# Antibody Fv substitutions against a bacterial DUF5615 domain-containing protein

The target is a bacterial DUF5615 domain-containing protein: MKFLADENFDNTIIRGLIRRNSNIDIIRVQDVGLSGKDDPTILAWAARENRILLTHDVATITRYAYERVVASQPMPGVIEISLDAAVGKVIEDIILLLECSSESELEGQIQYLPL

The starting Fv has a heavy chain (HC) and a light chain (LC), each numbered sequentially: VH: EVQLVESGGGLVQPGGSLRLSCAASGFEFSLFNMNWVRQAPGKGLEWVGEIEHWSVDYTTHYAESVKGRFTISRDDSKNSLYLQMNSLKTEDTAVYYCARQQVYSRYYYDDSYAWDPWGQGTTVTVSS VL: DIVMTQTPLSLSVTPGQPASISCKSSQSLHPGVGKGYFNWVLQKPGQSPQRLIYEVSNRASGVPDRFSGSGSGTDFTLKISRVEAEDVGVYYCMQEFLDATFGQGTKLEIK

Predicted starting complex, target first:
């Protein structure tokens, strides 16, 4: 299971994930030259790289993700995380998804956390 | 203006204790991890430890050289960071700096992963 | 703990000449995000440390463009294209990912 963190994704969550699983495959939008790109571009890139998008954006990302699914375009998954969520619970939930789910269970899905 | 000011340094005997303070202003203190760094006379920078922000229960991490002797705490209502130093040794003699660690860019979406600012430092001397 | 090793530990440079400082980490920082936590810090004589370069290659506010950073994996480099008198001080590489660690420092002096 591979992740792409949205440009403004909470770094505290990323640090916590790596403390729990140092081999987690996660990259950030800004670290791969996608800073400032629009949501459709980010989602298309995530699809090409087979990465699940981690984001706090519950509005425009959600719509564009659904548009890809309706158009039968690849959408490996989106995990939507509330800005006011308890970080410890979010970290536990992502680790649970990593350990207990297959990539196919998130394909075409928007998963909201906390669970 | 974003600012950190350390205080509480002084002369103490080996085996003694001191409590350092770091007063923060000009930013939302509760959103940031905070760090202590020390510099022995004529030496380089040495990380002492960190305290994370409220959303991870103020978790602390320490350099091995101070673990069990030093305790980092914070009071977000007072914009203050603390270092309780117990069982002090002569090798703990140093200038102690506090530094803001940028936790996450959603509140400060620009260039915020570097340690900025640093305080001016407070001197601790452990000597008989 | 990740050990950060700087070379050289001391530089004496004629004004206007270039300088280069190498930093090696004992293990790779996290391959996806680790470079976001690699920084250069400058301590000028008699001053507290100050931010110089963050995320490998980004200059902090007020840092002249003669400073540049690069690197990946375990190998990182700070370059000064033309050293000036105000550049004197000790340069530290550091990583801040999980636990913070500093290099030994490189003292830059004017010849």

All structures and effects on binding described here come from computation, not experiment.

## 1. HC E52W, HC Q101W and LC G36Q

Next to the starting sequence, the variant with HC E52W, HC Q101W and LC G36Q is predicted to bind worse. Originally, HC Glu52 forms a salt bridge with target Arg15, which HC Gln101 grazes, and LC Gly36 lies just within reach of target Arg28. The variant cannot be placed reliably on the target. Lost charge pairing and added bulk are both plausible causes, and the starting sequence remains the parent.

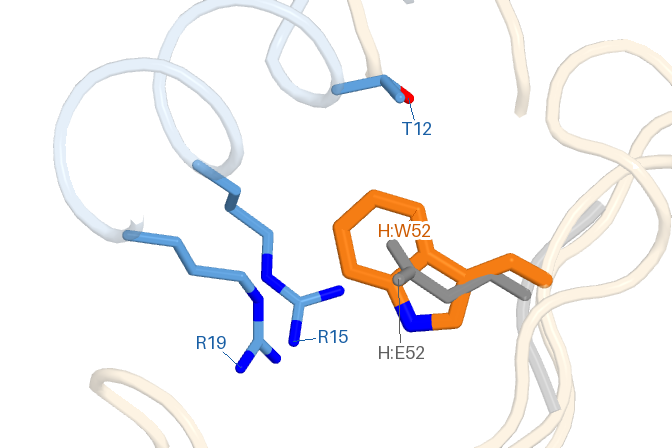
HC E52W is overlaid on the parent pose, with the old side chain gray, the new one orange and target Thr12, Arg15 and Arg19 blue. Here and below, any dashes link polar atoms that lie close in one sampled model; some don't hold up in repeat predictions, and the text doesn't count them.

## 2. HC Y104N

With HC Y104N in place, the Fv is expected to bind better. In CDR-H3, HC Tyr104 rests against target Asp10 and Asn11 and hydrogen bonds to the Asn8 backbone. Asparagine instead makes a backbone-to-backbone hydrogen bond with target Asn11. HC Arg106 gains bonds to the backbone of target Ser82 and Ala85, while HC Ser55 loses its packing against target Val87. The smaller side chain may let the loop's main chain settle closer. This variant becomes the parent sequence.

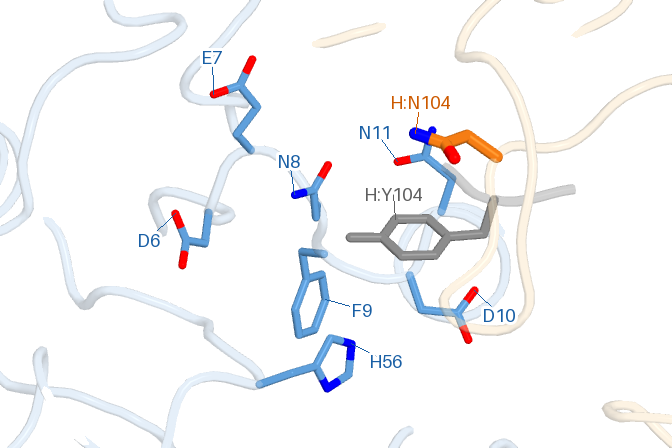
HC Y104N is shown with target residues including Asn8, Asp10 and Asn11.

## 3. HC V56G, LC G32A and LC L98F

For the variant with HC V56G, LC G32A and LC L98F, predicted binding strength shrinks sharply. In the parent, HC Val56 sits against target Thr12 and Val87, LC Gly32 skims target Ile26, Ile27 and Asp31, and LC Leu98 leans on target Arg19. Glycine would remove a hydrophobic contact from CDR-H2, but without a dependable model of the complex the cause is uncertain. The parent sequence is kept.

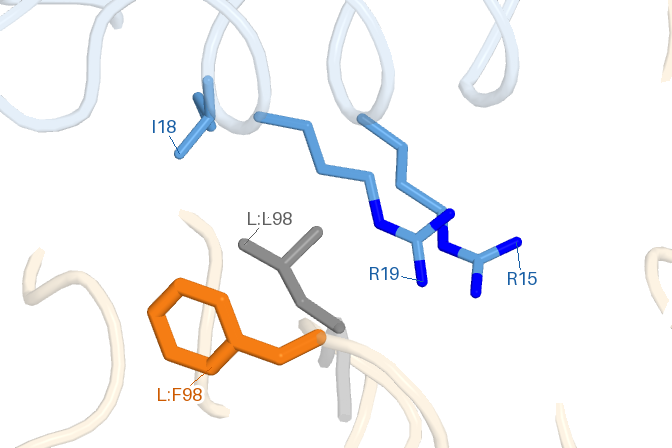
LC L98F is shown with target Arg15, Ile18 and Arg19.

## 4. HC F32Y, HC N104D and LC L98T

In the predictions, combining HC F32Y, HC N104D and LC L98T appears to compromise binding severely. HC Phe32 has no consistent target contact, whereas HC Asn104 bonds to the backbone of target Asn11 and LC Leu98 contacts target Arg19. An aspartate near target Asp10 could be repelled, although no credible bound structure emerges to support this. None of the substitutions is carried forward.

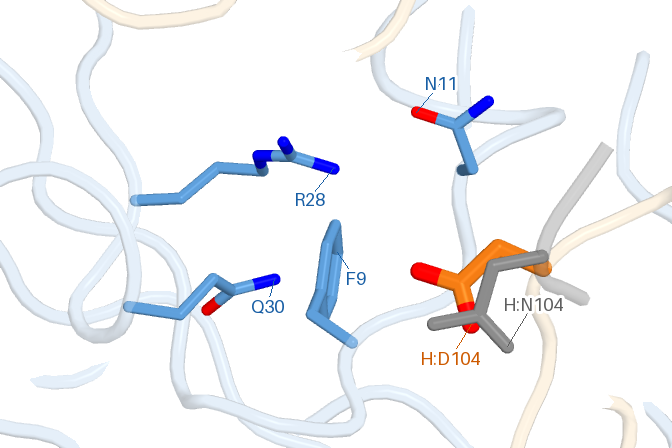
HC N104D is shown with target Phe9, Asn11, Arg28 and Gln30.

## 5. HC R106Q, LC G32N and LC L98W

Next to the parent sequence, the variant with HC R106Q, LC G32N and LC L98W is modelled as binding worse. HC Arg106 forms a salt bridge with target Asp10, contacts His56 and Leu83, and bonds to the Ser82 and Ala85 backbone. The neutral glutamine engages target Asn8 instead. LC Asn32 now packs against target Ile27, and LC Trp98 trades packing against target Arg19 for a backbone hydrogen bond.

The Fv also shifts, gaining packing around target Leu83, Ala86 and Val87 but losing the HC Val56 contacts and the bond from HC His53 to target Thr12. The gains apparently fail to compensate, and the parent stands.

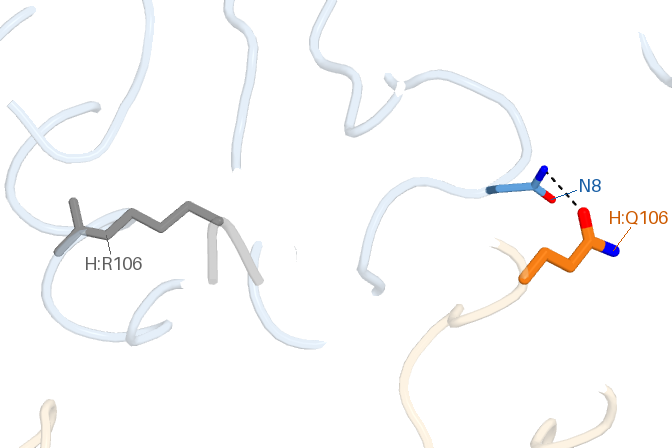
HC R106Q is shown with target Asn8, with the parent Fv overlaid on the new pose.

## 6. HC S105T, HC Y113H and LC F97L

With HC S105T, HC Y113H and LC F97L in place, the Fv is predicted to bind better. HC Thr105 packs against target Asp10, which serine only brushes, and HC residue 113 stays peripheral. LC Leu97 keeps the backbone hydrogen bond to target Arg15 but gives up phenylalanine's contact with Ile18, while LC Val33 gains target Ile27. Threonine's extra methyl group may improve the fit, though its share cannot be separated. All three substitutions enter the parent sequence.

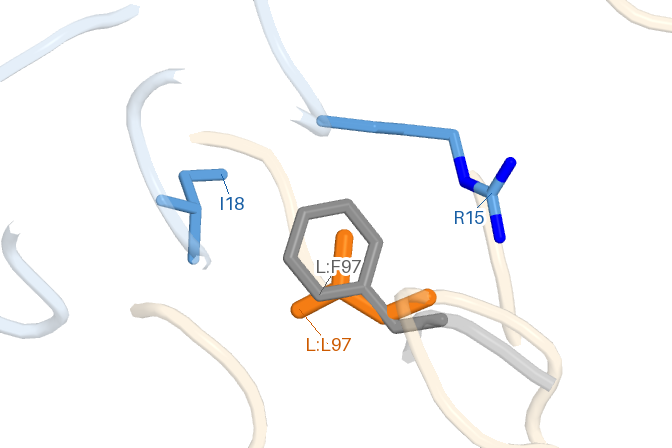
LC F97L is shown with target Arg15 and Ile18.

## 7. LC G36T

For the LC G36T variant, computed binding strength falls steeply. LC Gly36, in CDR-L1, makes only glancing contact with target Arg28, yet replacing it leaves no reliable binding mode. A branched side chain may crowd the site, or the loop may need a backbone conformation that favors glycine. The parent keeps glycine.

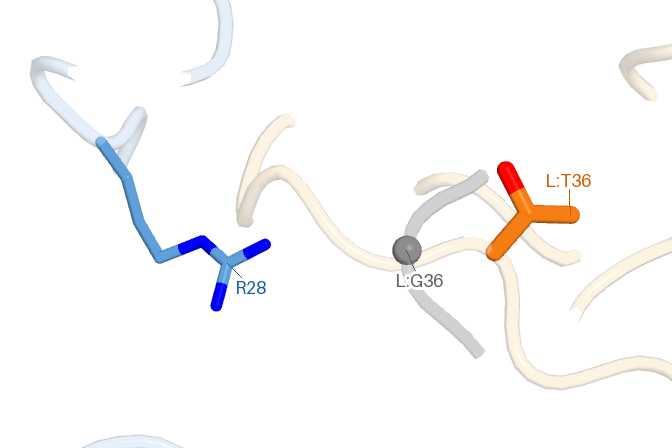
LC G36T is shown with target Arg28.

## 8. HC Q101L and LC V33I

As modelled, HC Q101L with LC V33I appears to weaken binding. HC Leu101 loses glutamine's faint contact with target Arg15. LC Ile33 retains target Ile27 and Arg28 and exchanges Ile14 for Ile18 and Ile26. Despite further packing gains elsewhere, HC Val103 and HC Asn104 lose their hold on target Asn11. Those lost CDR-H3 contacts may outweigh the new ones, and the variant is dropped.

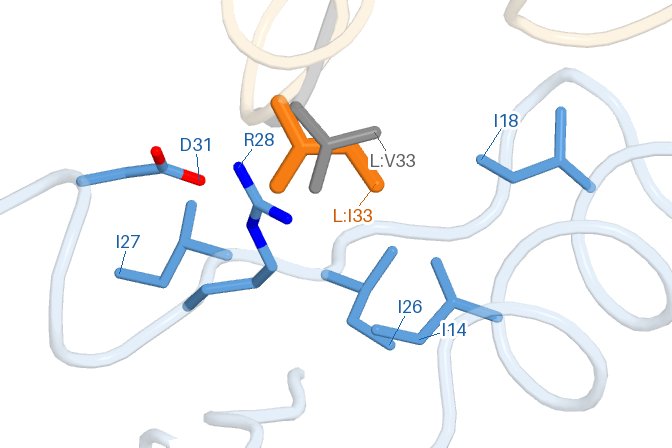
LC V33I is shown with target Ile14, Ile18, Ile26, Ile27, Arg28 and Asp31.

## 9. LC H30I and LC L98Y

Next to the parent sequence, the variant with LC H30I and LC L98Y is expected to bind worse. LC His30 lies against target Ile18 and Ile26 and hydrogen bonds to the Ile24 backbone. An isoleucine side chain cannot make that bond, and it finds no lasting contact. LC Tyr98 keeps target Ile18, stops packing against Arg19 and moves its backbone bond from Arg15 to Arg19. Neighboring CDR-L3 residues gain contacts, but HC Asn104 and LC Tyr37 lose bonds to target Asn11. Loss of the histidine anchor plausibly contributes. The parent is unchanged.

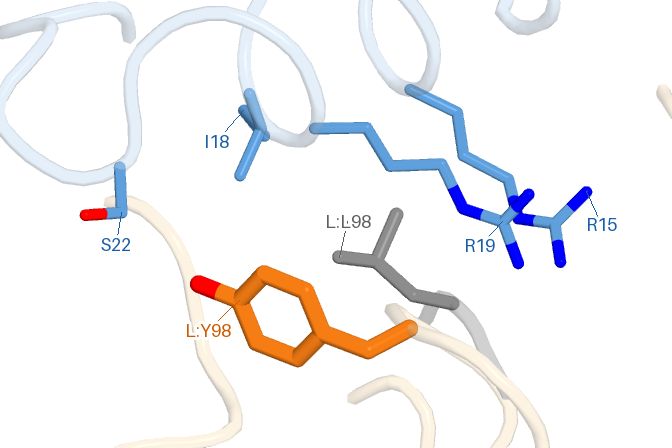
LC L98Y is shown with target Arg15, Ile18, Arg19 and Ser22.

## 10. HC N104Y

With the reversion HC N104Y in place, the Fv is predicted to bind worse. Tyrosine packs against and hydrogen bonds to target Asp10, but the backbone bonding to target Asn11 disappears, as does the salt bridge from HC Arg106 to target Asp10. Together with variant 2, this suggests that asparagine better allows the main chain to approach target Asn11. The parent retains HC Asn104.

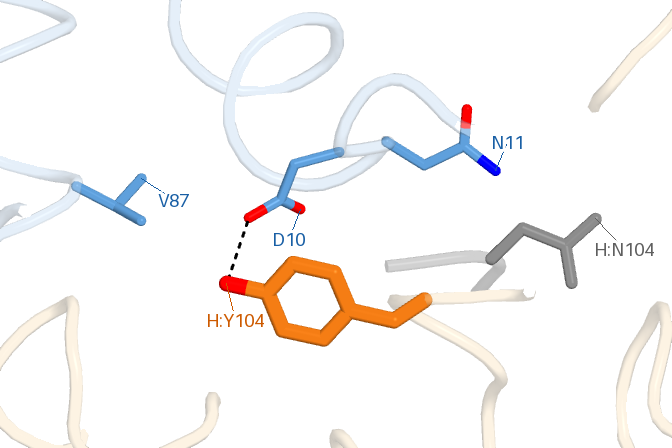
HC N104Y is shown with target Asp10, Asn11 and Val87.

## 11. HC S55N and LC Y37F

For the variant with HC S55N and LC Y37F, predicted binding strength grows. HC Ser55 hardly reaches the target, whereas the longer asparagine bonds to the backbone of target Leu83 and pairs its own backbone with that of target Val87. LC Phe37 lacks tyrosine's hydroxyl, so it packs against target Asn11 instead of bonding to it, and still contacts Arg15.

HC His53 moves from packing against target Thr12 to bonding with Asp10, and HC Val103 takes over the backbone bond to target Asn11 from HC Asn104. Firmer polar anchoring of CDR-H2 may explain the gain, although neither substitution is tested alone. Both join the parent sequence.

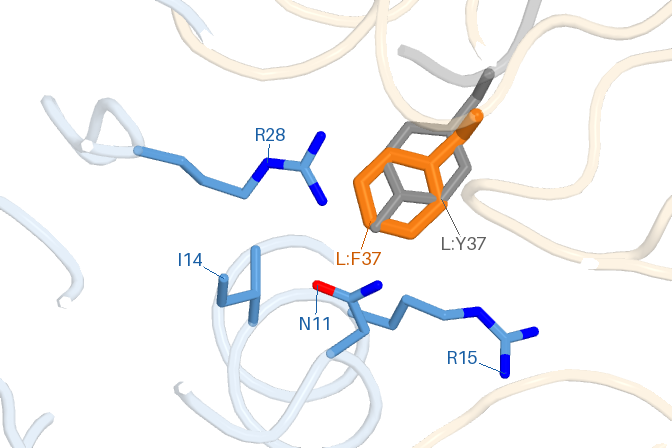
LC Y37F is shown with target Asn11, Ile14, Arg15 and Arg28.

## 12. HC R106P and LC G36T

By computation, HC R106P with LC G36T appears to compromise binding greatly. HC Arg106 contacts target Asn8 in this parent, while proline contacts target His56 and Leu83. LC Thr36 turns a marginal contact with target Arg28 into packing and a hydrogen bond. However, the Fv moves, and HC His53, HC Asn55 and HC Val103 lose their bonds to target Asp10, Leu83 and Asn11, respectively. Variant 7 suggests that threonine could suffice for the decline, leaving proline's role unclear. Neither is kept.

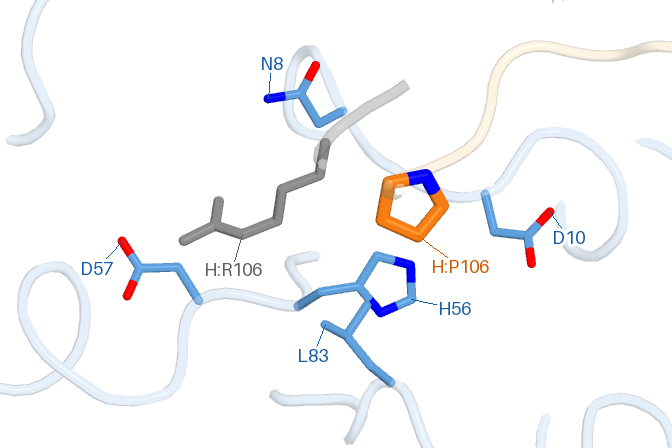
HC R106P is shown with target Asn8, Asp10, His56, Asp57 and Leu83.

## 13. HC R106P, LC V33I and LC L98T

Next to the parent sequence, the variant with HC R106P, LC V33I and LC L98T is predicted to bind worse. HC Pro106 exchanges target Asn8 for Asp10, His56 and Leu83. LC Ile33 gains target Ile18 but loses Ile14 and Ile26, and LC Thr98 reproduces leucine's contacts. Although HC His61 gains a bond to target Arg19, HC His53 and HC Asn55 lose their hydrogen bonds to the target, which may be the larger cost. The parent is retained.

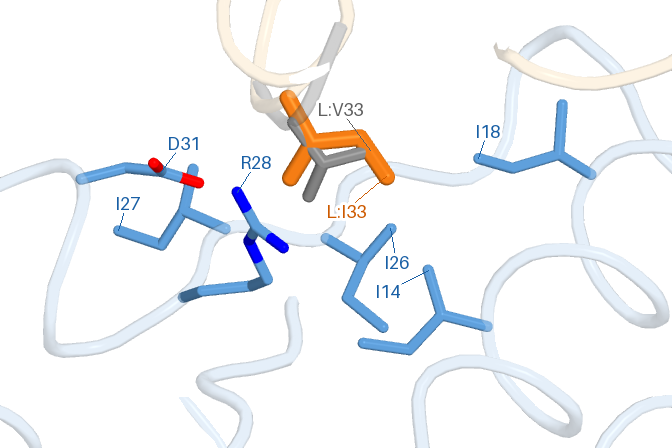
LC V33I is shown among target residues including Ile14, Ile18, Ile26 and Ile27.

## 14. HC Y107K and LC V33I

With HC Y107K and LC V33I in place, the Fv is expected to bind worse. HC Tyr107 rests against target Leu83, whereas lysine merely grazes target Asn8. LC Ile33 keeps valine's contacts and adds target Ile18, but HC Asn55 loses its bonds to target Leu83 and Val87. An aromatic ring may suit target Leu83 better than a charged side chain, though either substitution could be responsible. The variant is set aside.

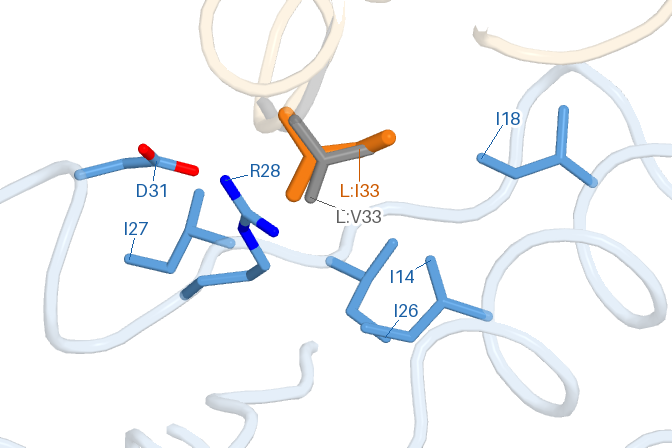
LC V33I is shown beside target residues including Ile18, Ile27 and Arg28.

## 15. HC V56L, LC V33I and LC L98T

For the variant with HC V56L, LC V33I and LC L98T, modelled binding strength shrinks sharply. HC Leu56 still contacts target Thr12 and Val87, LC Ile33 again adds target Ile18, and LC Thr98 preserves the contacts with target Arg15 and Arg19. HC His53 loses its bond to target Asp10, HC Asn55 swaps its bonds for new ones to the backbone of target Ala85 and Val87, and HC Tyr107 bonds to that of target Leu83. Leucine may displace CDR-H2, but these exchanges do not explain so large a decline. The parent sequence stands.

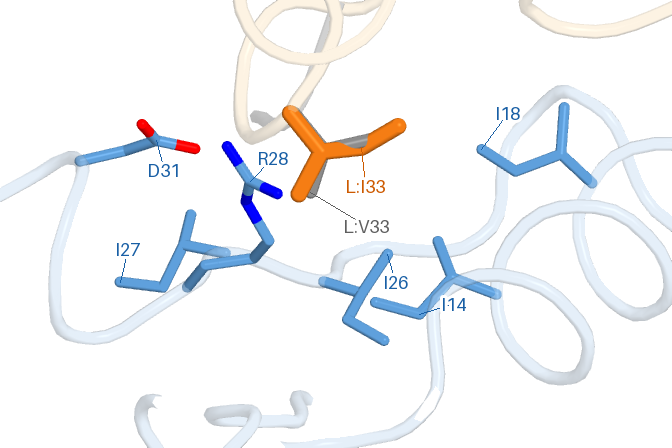
LC V33I is shown near target residues including Ile14, Ile18, Ile26 and Arg28.

## Final design and target preferences

The best design is variant 11, which carries HC S55N, Y104N, S105T and Y113H with LC Y37F and F97L, and is predicted to bind far better than the starting Fv: VH: EVQLVESGGGLVQPGGSLRLSCAASGFEFSLFNMNWVRQAPGKGLEWVGEIEHWNVDYTTHYAESVKGRFTISRDDSKNSLYLQMNSLKTEDTAVYYCARQQVNTRYYYDDSHAWDPWGQGTTVTVSS VL: DIVMTQTPLSLSVTPGQPASISCKSSQSLHPGVGKGFFNWVLQKPGQSPQRLIYEVSNRASGVPDRFSGSGSGTDFTLKISRVEAEDVGVYYCMQELLDATFGQGTKLEIK

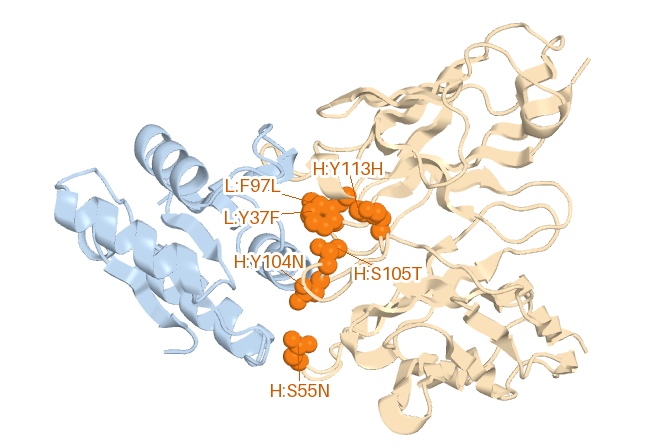
The final complex is shown with the target pale blue, the Fv pale orange and the side chains that differ from the start as orange spheres.

The predictions favor a heavy chain that hydrogen bonds to the target's backbone, through HC Val103 at target Asn11 and HC Asn55 at target Leu83 and Val87. Asparagine over tyrosine at HC 104 is the only gain isolated to a single substitution. Around these bonds, the favored design sets polar HC His53 at target Asp10, compact HC Val56 at target Thr12 and Val87, HC Arg106 at target Asn8 and aromatic HC Tyr107 at target Leu83.

Target Arg15, Arg19 and Arg28 are met by acidic HC Glu50, LC Asp99 and LC Glu55, respectively, and the backbone of LC 96 to 98 also holds target Arg15. The target's isoleucine-rich patch is covered by moderately sized LC His30, Val33 and Leu97, with the histidine adding a bond to the target backbone. Nonpolar LC Phe37 and LC Leu98 lie against target Arg15 and Arg19.

The predictions most clearly disfavor threonine in place of LC Gly36 and tyrosine at HC 104. Variants replacing HC Val56, HC Arg106, LC Val33 or LC Leu98 also consistently fare worse, though always alongside other substitutions. Overall, they disfavor extra packing that comes at the expense of the heavy chain's hydrogen bonds to the target backbone.